# Tuning a minibinder against Spiroplasma nicotinamidase

The binder covered a patch of Spiroplasma nicotinamidase made mostly of loops, with a short stretch of helix. Tryptophan, tyrosine, proline and isoleucine side chains lay there among exposed backbone groups. The binder, a helical protein of 94 residues, met this surface mainly through helices 1 and 4.

Target sequence: MKALIVVDYQYDFADPNGSLYWPEGETLKEGIEQKIKFYKDNNWLVVFTMDWHPENHCSFEIWPPHCIQNTKGAEILVDTSVADFIVKKAVNIDEDSYSGFNFQVKGVAPLEEWLKEQKVEEVEICGLVKQYCVDATYQDALKHGFKASIIEELVK

Starting binder sequence: GLRLRFPLKGKGKKTVKEVMNEFKKYMWRGVFASPAYLKMTEEEFRKLMDDSIEDFLRAASERYGVDLSEVRRKLERLKELYIEVFRPDQAANQ

Predicted complex (target, then binder):
Amino acid sequence: MKALIVVDYQYDFADPNGSLYWPEGETLKEGIEQKIKFYKDNNWLVVFTMDWHPENHCSFEIWPPHCIQNTKGAEILVDTSVADFIVKKAVNIDEDSYSGFNFQVKGVAPLEEWLKEQKVEEVEICGLVKQYCVDATYQDALKHGFKASIIEELVK
Amino acid sequence: GLRLRFPLKGKGKKTVKEVMNEFKKYMWRGVFASPAYLKMTEEEFRKLMDDSIEDFLRAASERYGVDLSEVRRKLERLKELYIEVFRPDQAANQ
């Protein structure tokens, strides 16, 4: 089984008006949408990770306020109705994580455990930002024993 | 230092919290939204931070019309946090 992990493709990172906009992030949208369709057409899994911060989240001490719960800034900019799993990370004031793998919420299965339950052996990773959350997610995927790769044309 | 080629948002009086948020956006757009800082030594990064704080305070004083003494103290603390988090040579690997 394969899974696509779409990292943090949210308004605040991907739209030019986002509070934490990464240059050219908006250009990935069509390619990510096509890859999602390819995965679903092959009966493979699609996972989204997203920052989902409360107001006054600890990360705002060093970053601009971004991806605040239930705001436009937190919206994923591609259709998530086909998602098999969605990781909402850094949801508590004093909790932060770049990787979608090491996020633990009481009562929610960790991403590693969910992927293993689905018999996933290989993951491909795309989204934002290559040097931050994408890389952290990739490294943790390798650490947990998955065959992992970054789709270089679908990261910034 | 960084130039204000990314204009500060808004004009008129702002709270200290609002001014601090403008600085974080300023640093994001000018520094952290690029891999270039990853090659800096801590000394080079400290110099960048000092210059950025001074350039920001000058522009903010003109634009927001606020006494920035409290803002300066908070920016000096934020500088130390940035150095702690973004030491590029210490954080290089995975």
């Amino acid at each position: 089984m394969k899974a696509l992990i779409v990292v943090d493709y949210q308004y605040d990172f991907a739209d030019p008006n986002g509070s934490l906009y990464w240059p050219e992030g908006e250009t990935l949208k069509e390619g990510i949408e096509q890859k999602i369709k390819f995965y679903k057409d092959n009966n493979w899994l699609v996972v989204f990770t997203m920052d989902w911060h409360p107001e006054n989240h600890c990360s705002f001490e060093i970053w601009p306020p971004h991806c605040i719960q239930n705001t436009k800034g937190a919206e994923i900019l591609v259709d998530t109705s086909v998602a098999d799993f969605i990781v909402k990370k850094a949801v508590n004031i004093d909790e932060d994580s770049y990787s979608g793998f090491n996020f633990q919420v009481k009562g929610v299965a960790p991403l590693e455990e969910w992927l293993k339950e689905q018999k996933v052996e290989e993951v491909e990773i795309c989204g934002l930002v290559k040097q931050y959350c994408v890389d952290a997610t990739y490294q943790d995927a390798l650490k947990h024993g998955f065959k992992a790769s970054i789709i270089e044309e679908l990261v910034k | 230092g960084l130039r204000l080629r990314f204009p500060l948002k808004g004009k008129g009086k702002k709270t200290v919290k609002e001014v601090m948020n403008e600085f974080k956006k300023y640093m994001w757009r000018g520094v952290f939204a690029s891999p270039a800082y990853l090659k800096m030594t801590e000394e080079e990064f400290r110099k960048l931070m000092d210059d950025s704080i001074e350039d920001f305070l000058r522009a903010a004083s003109e634009r927001y019309g606020v006494d920035l003494s409290e803002v300066r103290r908070k920016l000096e603390r934020l500088k130390e946090l940035y150095i702690e988090v973004f030491r590029p040579d210490q954080a290089a690997n995975q």

Binding was never measured; every structure and outcome here is a computed prediction. Each design was made by mutating the best binder so far, called the template, and was compared with it.

## Design 1: Tyr37Leu and Tyr82Leu

Judged against the template, the Tyr37Leu and Tyr82Leu variant's predicted hold on the target was looser. The binder's Tyr37, in helix 2, had hydrogen-bonded to target Tyr132. Its Tyr82, in helix 4, had rested against target Ile62 and hydrogen-bonded to that residue's backbone. Leucine side chains can make neither bond, but the variant could not be placed reliably, so its contacts were unknown. Neither mutation was kept.

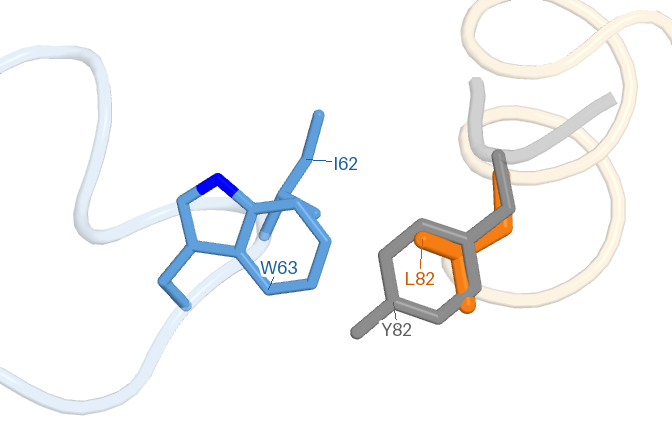
Tyr82Leu, with the old side chain in gray, the new one in orange and target residues Ile62 and Trp63 in blue. Each close-up shows one of several predicted models, with close polar atoms joined by dashes; the text follows the consensus of the predictions, so the two can differ.

## Design 2: Ala33Thr

The Ala33Thr variant's engagement with the target was predicted to intensify, and it became the template. At this helix 1 position, both alanine and threonine lay against target Trp22 and Pro23. The larger threonine may have filled that space more snugly. The gain came even though binder Tyr37 lost its hydrogen bond to target Tyr132.

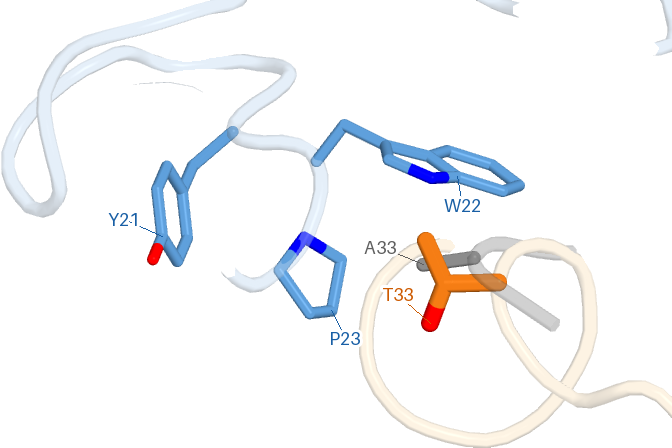
Ala33Thr beside target residues Tyr21, Trp22 and Pro23.

## Design 3: Lys25Ser

In the Lys25Ser variant, modelled binding was about as strong as in the template, which stayed in place. The helix 1 lysine had leaned on target Pro64, whereas the short serine hardly reached it. That contact apparently contributed little.

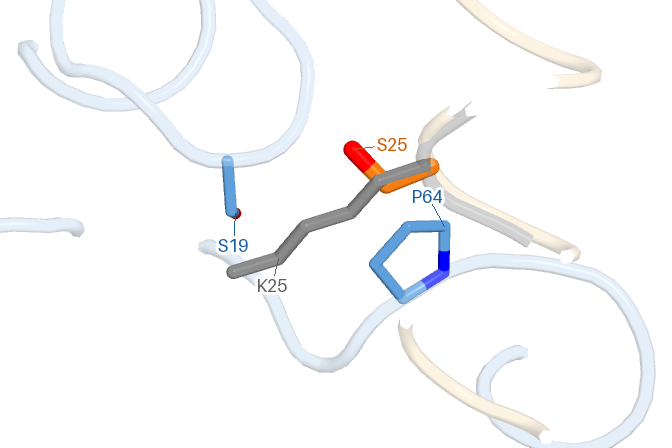
Lys25Ser with target residues Ser19 and Pro64.

## Design 4: Trp28Tyr and Leu38Phe

The short version for Trp28Tyr with Leu38Phe: little change in predicted binding, and no new template. The binder's Trp28, in helix 1, had nestled against target Leu20, Trp22 and Trp63 and hydrogen-bonded to the backbones of Leu20 and Tyr21. Tyrosine kept only the Leu20 bond and the packing with Leu20 and Trp63.

In helix 2, phenylalanine settled against target Gln131 and Tyr132, which leucine had merely grazed. The binder also shifted, and its Asn21 left target Pro65. Gains and losses may have cancelled.

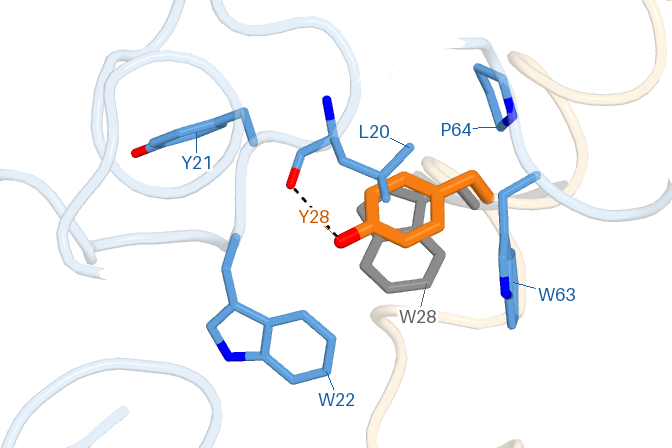
Trp28Tyr among target residues Leu20, Tyr21, Trp22 and Trp63.

## Design 5: Trp28Leu

Binding was computed for Trp28Leu, which hurt it severely and was dropped. Leucine still touched target Leu20, Trp22 and Trp63, but made neither backbone hydrogen bond. Elsewhere, binder Phe32 lost contact with target Trp63, and binder Tyr82 lost its bond to target Ile62. A restored hydrogen bond from binder Tyr37 to target Tyr132 and a new salt bridge from binder Arg77 to target Glu61 did not compensate.

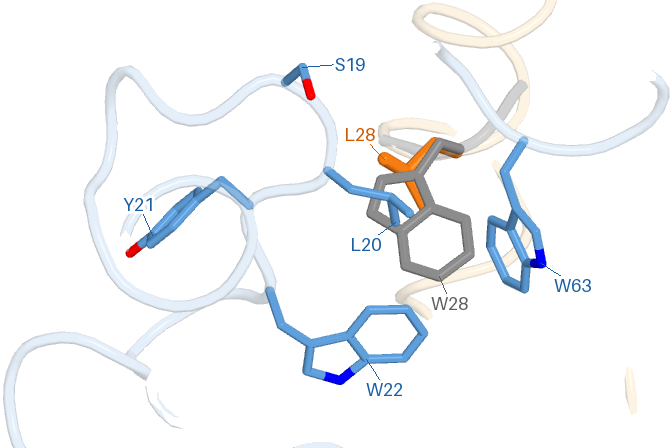
Trp28Leu among target residues Leu20, Tyr21, Trp22 and Trp63.

## Design 6: Trp28Met

The binder bearing Trp28Met was predicted to stick far worse than the template and was set aside. Methionine also kept the three packing partners and lost both backbone bonds. New hydrogen bonds and packing between the binder's Phe32, Tyr37 and Phe86 and the target's Gln131 or Tyr132 did not rescue it. Since the tyrosine design had held up, albeit with a second mutation, this site seemed to favor an aromatic ring carrying a hydrogen-bond donor.

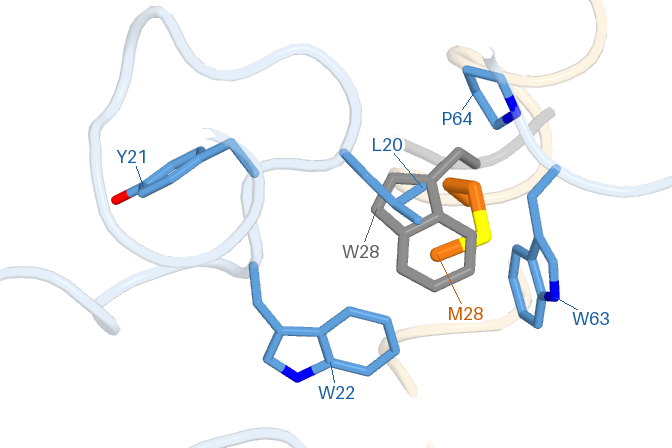
Trp28Met with target residues Leu20, Tyr21, Trp22, Trp63 and Pro64.

## Design 7: Pro88Tyr

Judged against the template, the Pro88Tyr variant's predicted hold was far firmer, and the mutation joined Ala33Thr in a new template. Neither residue at this helix 4 position touched the target consistently. Nearby, however, binder Val85 gained contact with target Trp63, and binder Asp89 formed a hydrogen bond to target Tyr132. Proline lacks the amide hydrogen that helical bonding requires, so removing it may have steadied the helix and seated its neighbors better.

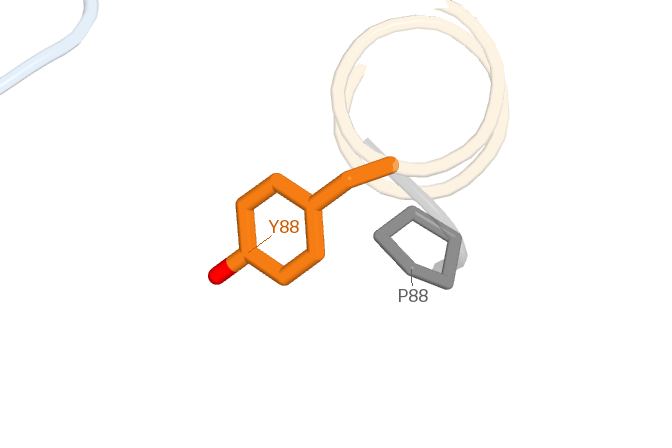
Pro88Tyr, with no target residue near enough to be drawn.

## Design 8: Glu80Pro and Tyr82Leu

With Glu80Pro and Tyr82Leu, engagement was predicted to fade, and neither was kept. Binder position 80 had no lasting target contact before or after, though proline could have disturbed helix 4. At position 82, leucine lost the bond to the target's Ile62 backbone and only brushed Ile62 and Trp63, where tyrosine had packed. This design could not separate the two effects.

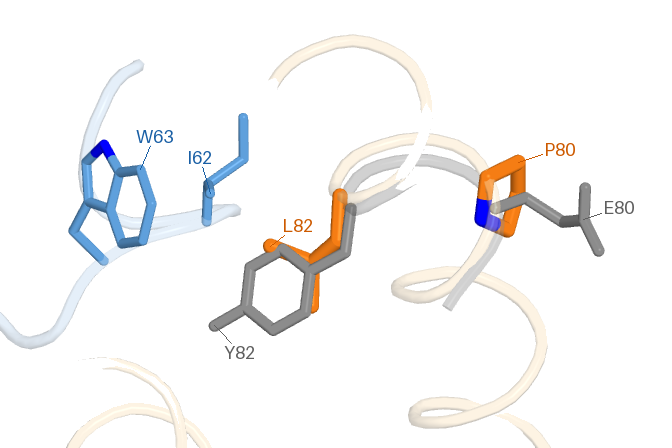
Glu80Pro and Tyr82Leu with target residues Ile62 and Trp63.

## Design 9: Arg29Tyr

In the Arg29Tyr variant, modelled binding was weaker than in the template, so arginine stayed. From helix 1, it had lain against target Tyr21 and hydrogen-bonded to the backbone of target Pro16. Tyrosine kept the packing and bonded instead to the backbones of target Gly18 and Tyr21. These contacts alone did not explain the loss, although arginine's flexible, charged side chain may suit the loop's carbonyls better.

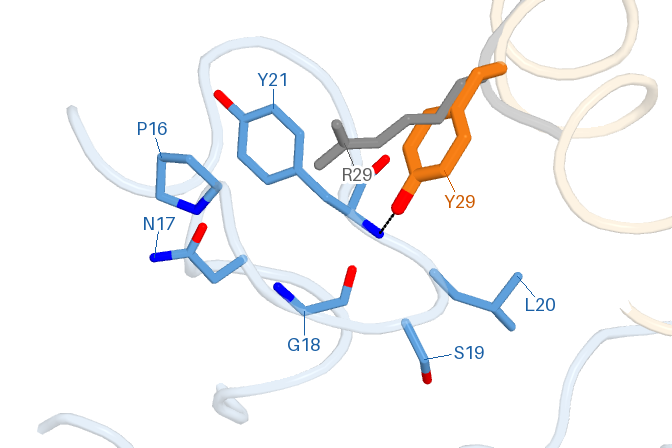
Arg29Tyr beside the target stretch from Pro16 to Tyr21.

## Design 10: Trp28Met

The short version for Trp28Met on the template carrying Tyr88: worse predicted binding, so tryptophan remained. Methionine again touched target Leu20, Trp22 and Trp63 without bonding to the Leu20 and Tyr21 backbones. Greasy contact alone seemed insufficient in either background.

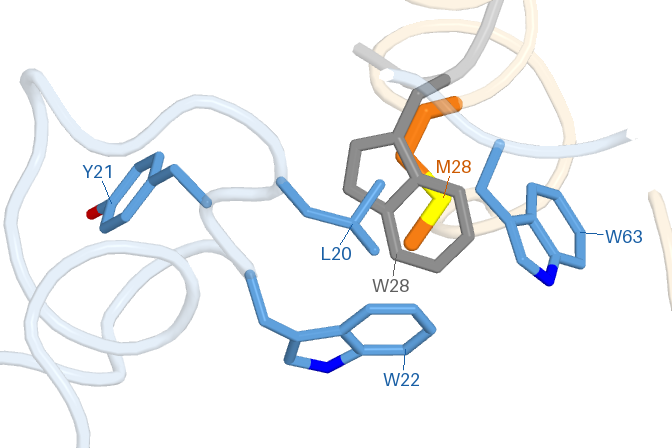
Trp28Met among target residues Leu20, Tyr21, Trp22 and Trp63.

## Design 11: Lys24Gln

Binding was computed for Lys24Gln, which neither clearly helped nor hurt and was not adopted. Like the helix 1 lysine, glutamine lay across target Ile62, Trp63 and Pro64 and hydrogen-bonded to the backbone of target Phe60. It added a bond to the target's Glu61 backbone without evident benefit. Reach and a hydrogen-bond donor probably mattered more here than charge.

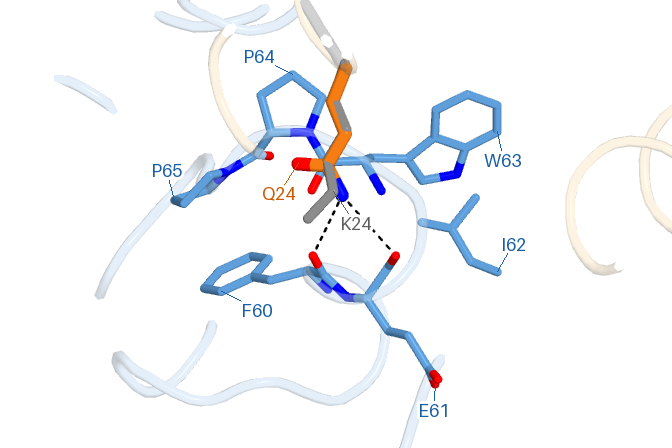
Lys24Gln alongside target residues Phe60 through Pro65.

## Design 12: Asp89Tyr

The binder bearing Asp89Tyr was expected to stick about as well as the template, which was retained. The helix 4 aspartate had both touched and hydrogen-bonded to target Tyr132, while tyrosine kept only the packing. Either that bond was worth little or the ring made up for it.

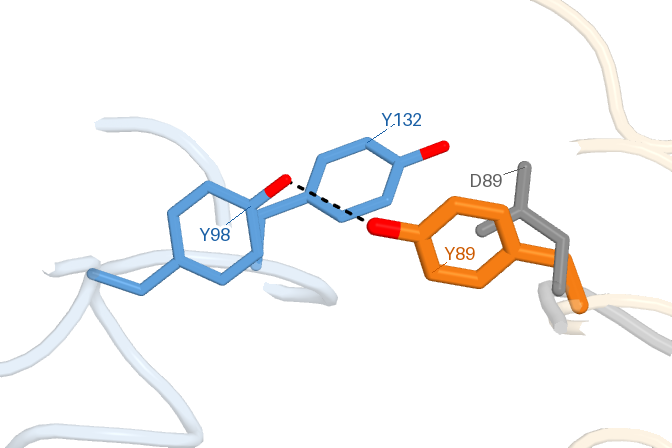
Asp89Tyr with target residues Tyr98 and Tyr132.

## Design 13: Phe32Lys

Judged against the template, the Phe32Lys variant's predicted hold was far looser, and it was discarded. The helix 1 phenylalanine had rested on target Trp63. Lysine kept that contact, reached target Tyr132 and hydrogen-bonded to target Tyr98, while binder Val85 lost touch with Trp63. Partly burying a charge among aromatic rings probably cost more than the added contacts returned.

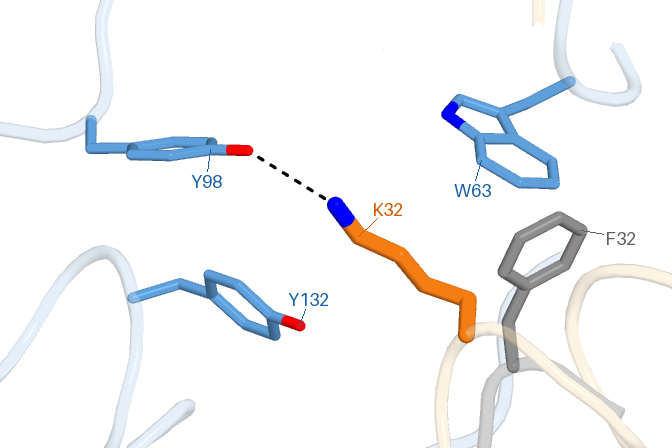
Phe32Lys among target residues Trp63, Tyr98 and Tyr132.

## Design 14: Tyr82Leu

With Tyr82Leu alone, engagement was predicted to fade, so tyrosine was kept. Leucine still lay against target Ile62 and Trp63 but could not hydrogen-bond to the Ile62 backbone. This pointed to the tyrosine's hydroxyl, perhaps together with its ring, and suggested that the mutation had contributed to the losses in designs 1 and 8.

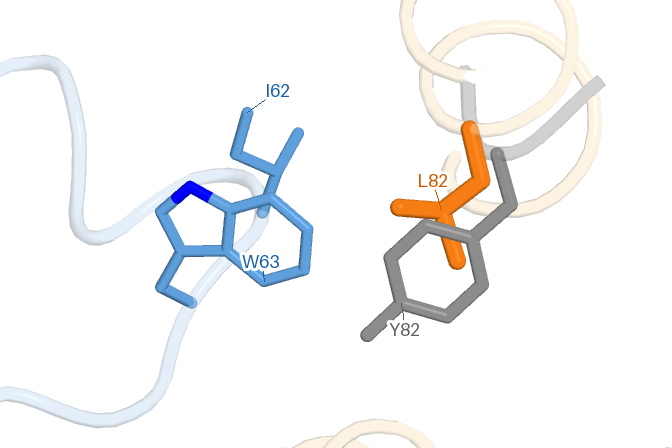
Tyr82Leu beside target residues Ile62 and Trp63.

## Design 15: Lys25Ser and Asp89Met

With Lys25Ser and Asp89Met, modelled binding was stronger than in the template, and both were carried forward. Serine again only skimmed target Pro64. Methionine gave up the hydrogen bond to target Tyr132 but lay against both it and target Gln131, whereas tyrosine at that position had reached only Tyr132. The broader packing was a plausible source of the gain, since Lys25Ser had been neutral on an earlier template, but Asp89Met was not tested alone.

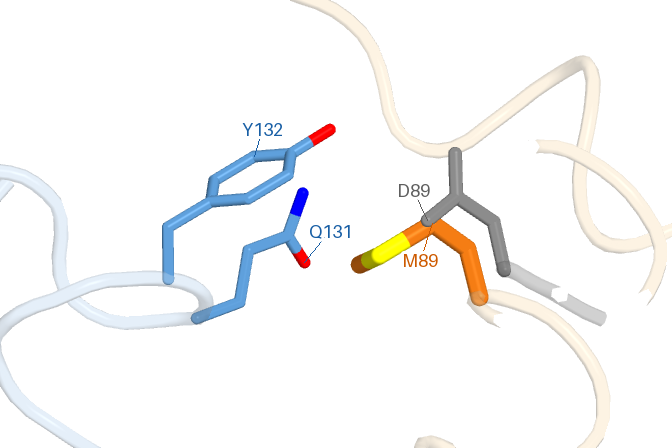
Asp89Met with target residues Gln131 and Tyr132.

## Design 16: Arg29Val and Thr33Leu

The short version for Arg29Val with Thr33Leu: far worse predicted binding, and neither was kept. Arginine had touched target Tyr21 and bonded to the backbones of target Pro16 and Gly18, while valine made no consistent contact. Leucine, like threonine, sat against target Trp22 and Pro23. Losing the arginine was the more visible change, but the bulkier leucine could have shared the blame.

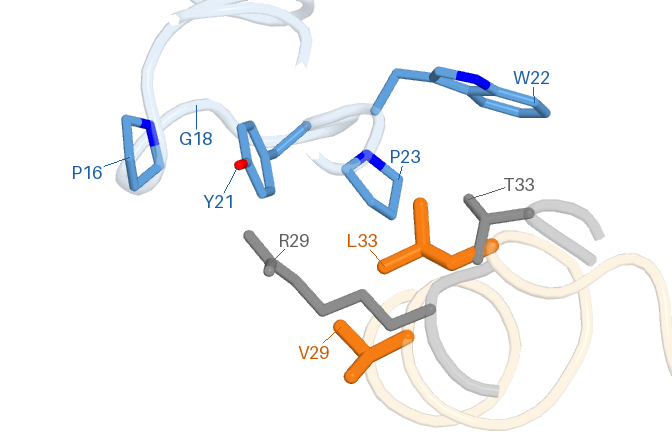
Arg29Val and Thr33Leu with target residues Pro16, Gly18, Tyr21, Trp22 and Pro23.

## What this target wants from a binder

Design 15 was the best overall. It carried Lys25Ser, Ala33Thr, Pro88Tyr and Asp89Met, had a confidently modelled interface and was predicted to bind far better than the starting binder.

Final binder sequence: GLRLRFPLKGKGKKTVKEVMNEFKSYMWRGVFTSPAYLKMTEEEFRKLMDDSIEDFLRAASERYGVDLSEVRRKLERLKELYIEVFRYMQAANQ

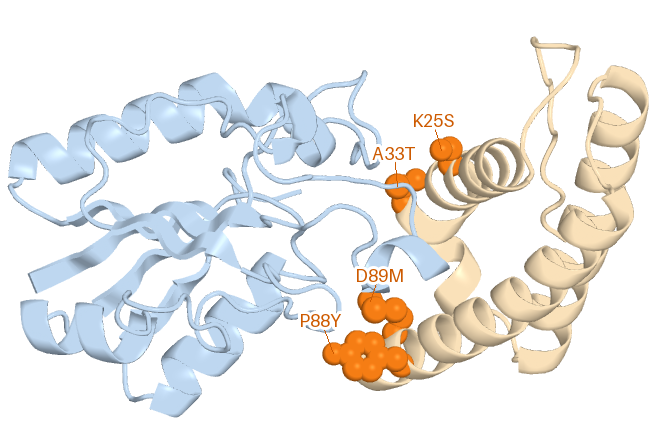
The final complex, with the target in pale blue, the binder in pale orange and the side chains that differ from the start as orange spheres.

The predictions favor side chains that pack against this surface while hydrogen-bonding to its exposed backbone. On the binder, that means tryptophan at 28, arginine at 29, tyrosine at 82 and a long donor such as lysine or glutamine at 24. Around these, they favor phenylalanine at 32 against target Trp63, threonine over alanine at 33, and probably methionine at 89 against target Gln131 and Tyr132. The binder's Leu78, Leu81 and Val85 covered target Ile62 but were never varied, while position 25 accepted a small residue.

The predictions argue against leucine or methionine at 28, leucine at 82, tyrosine and possibly valine at 29, and lysine at 32. They also strongly prefer tyrosine to proline at 88, which suggests keeping helix 4 regular even where it makes no steady contact with the target.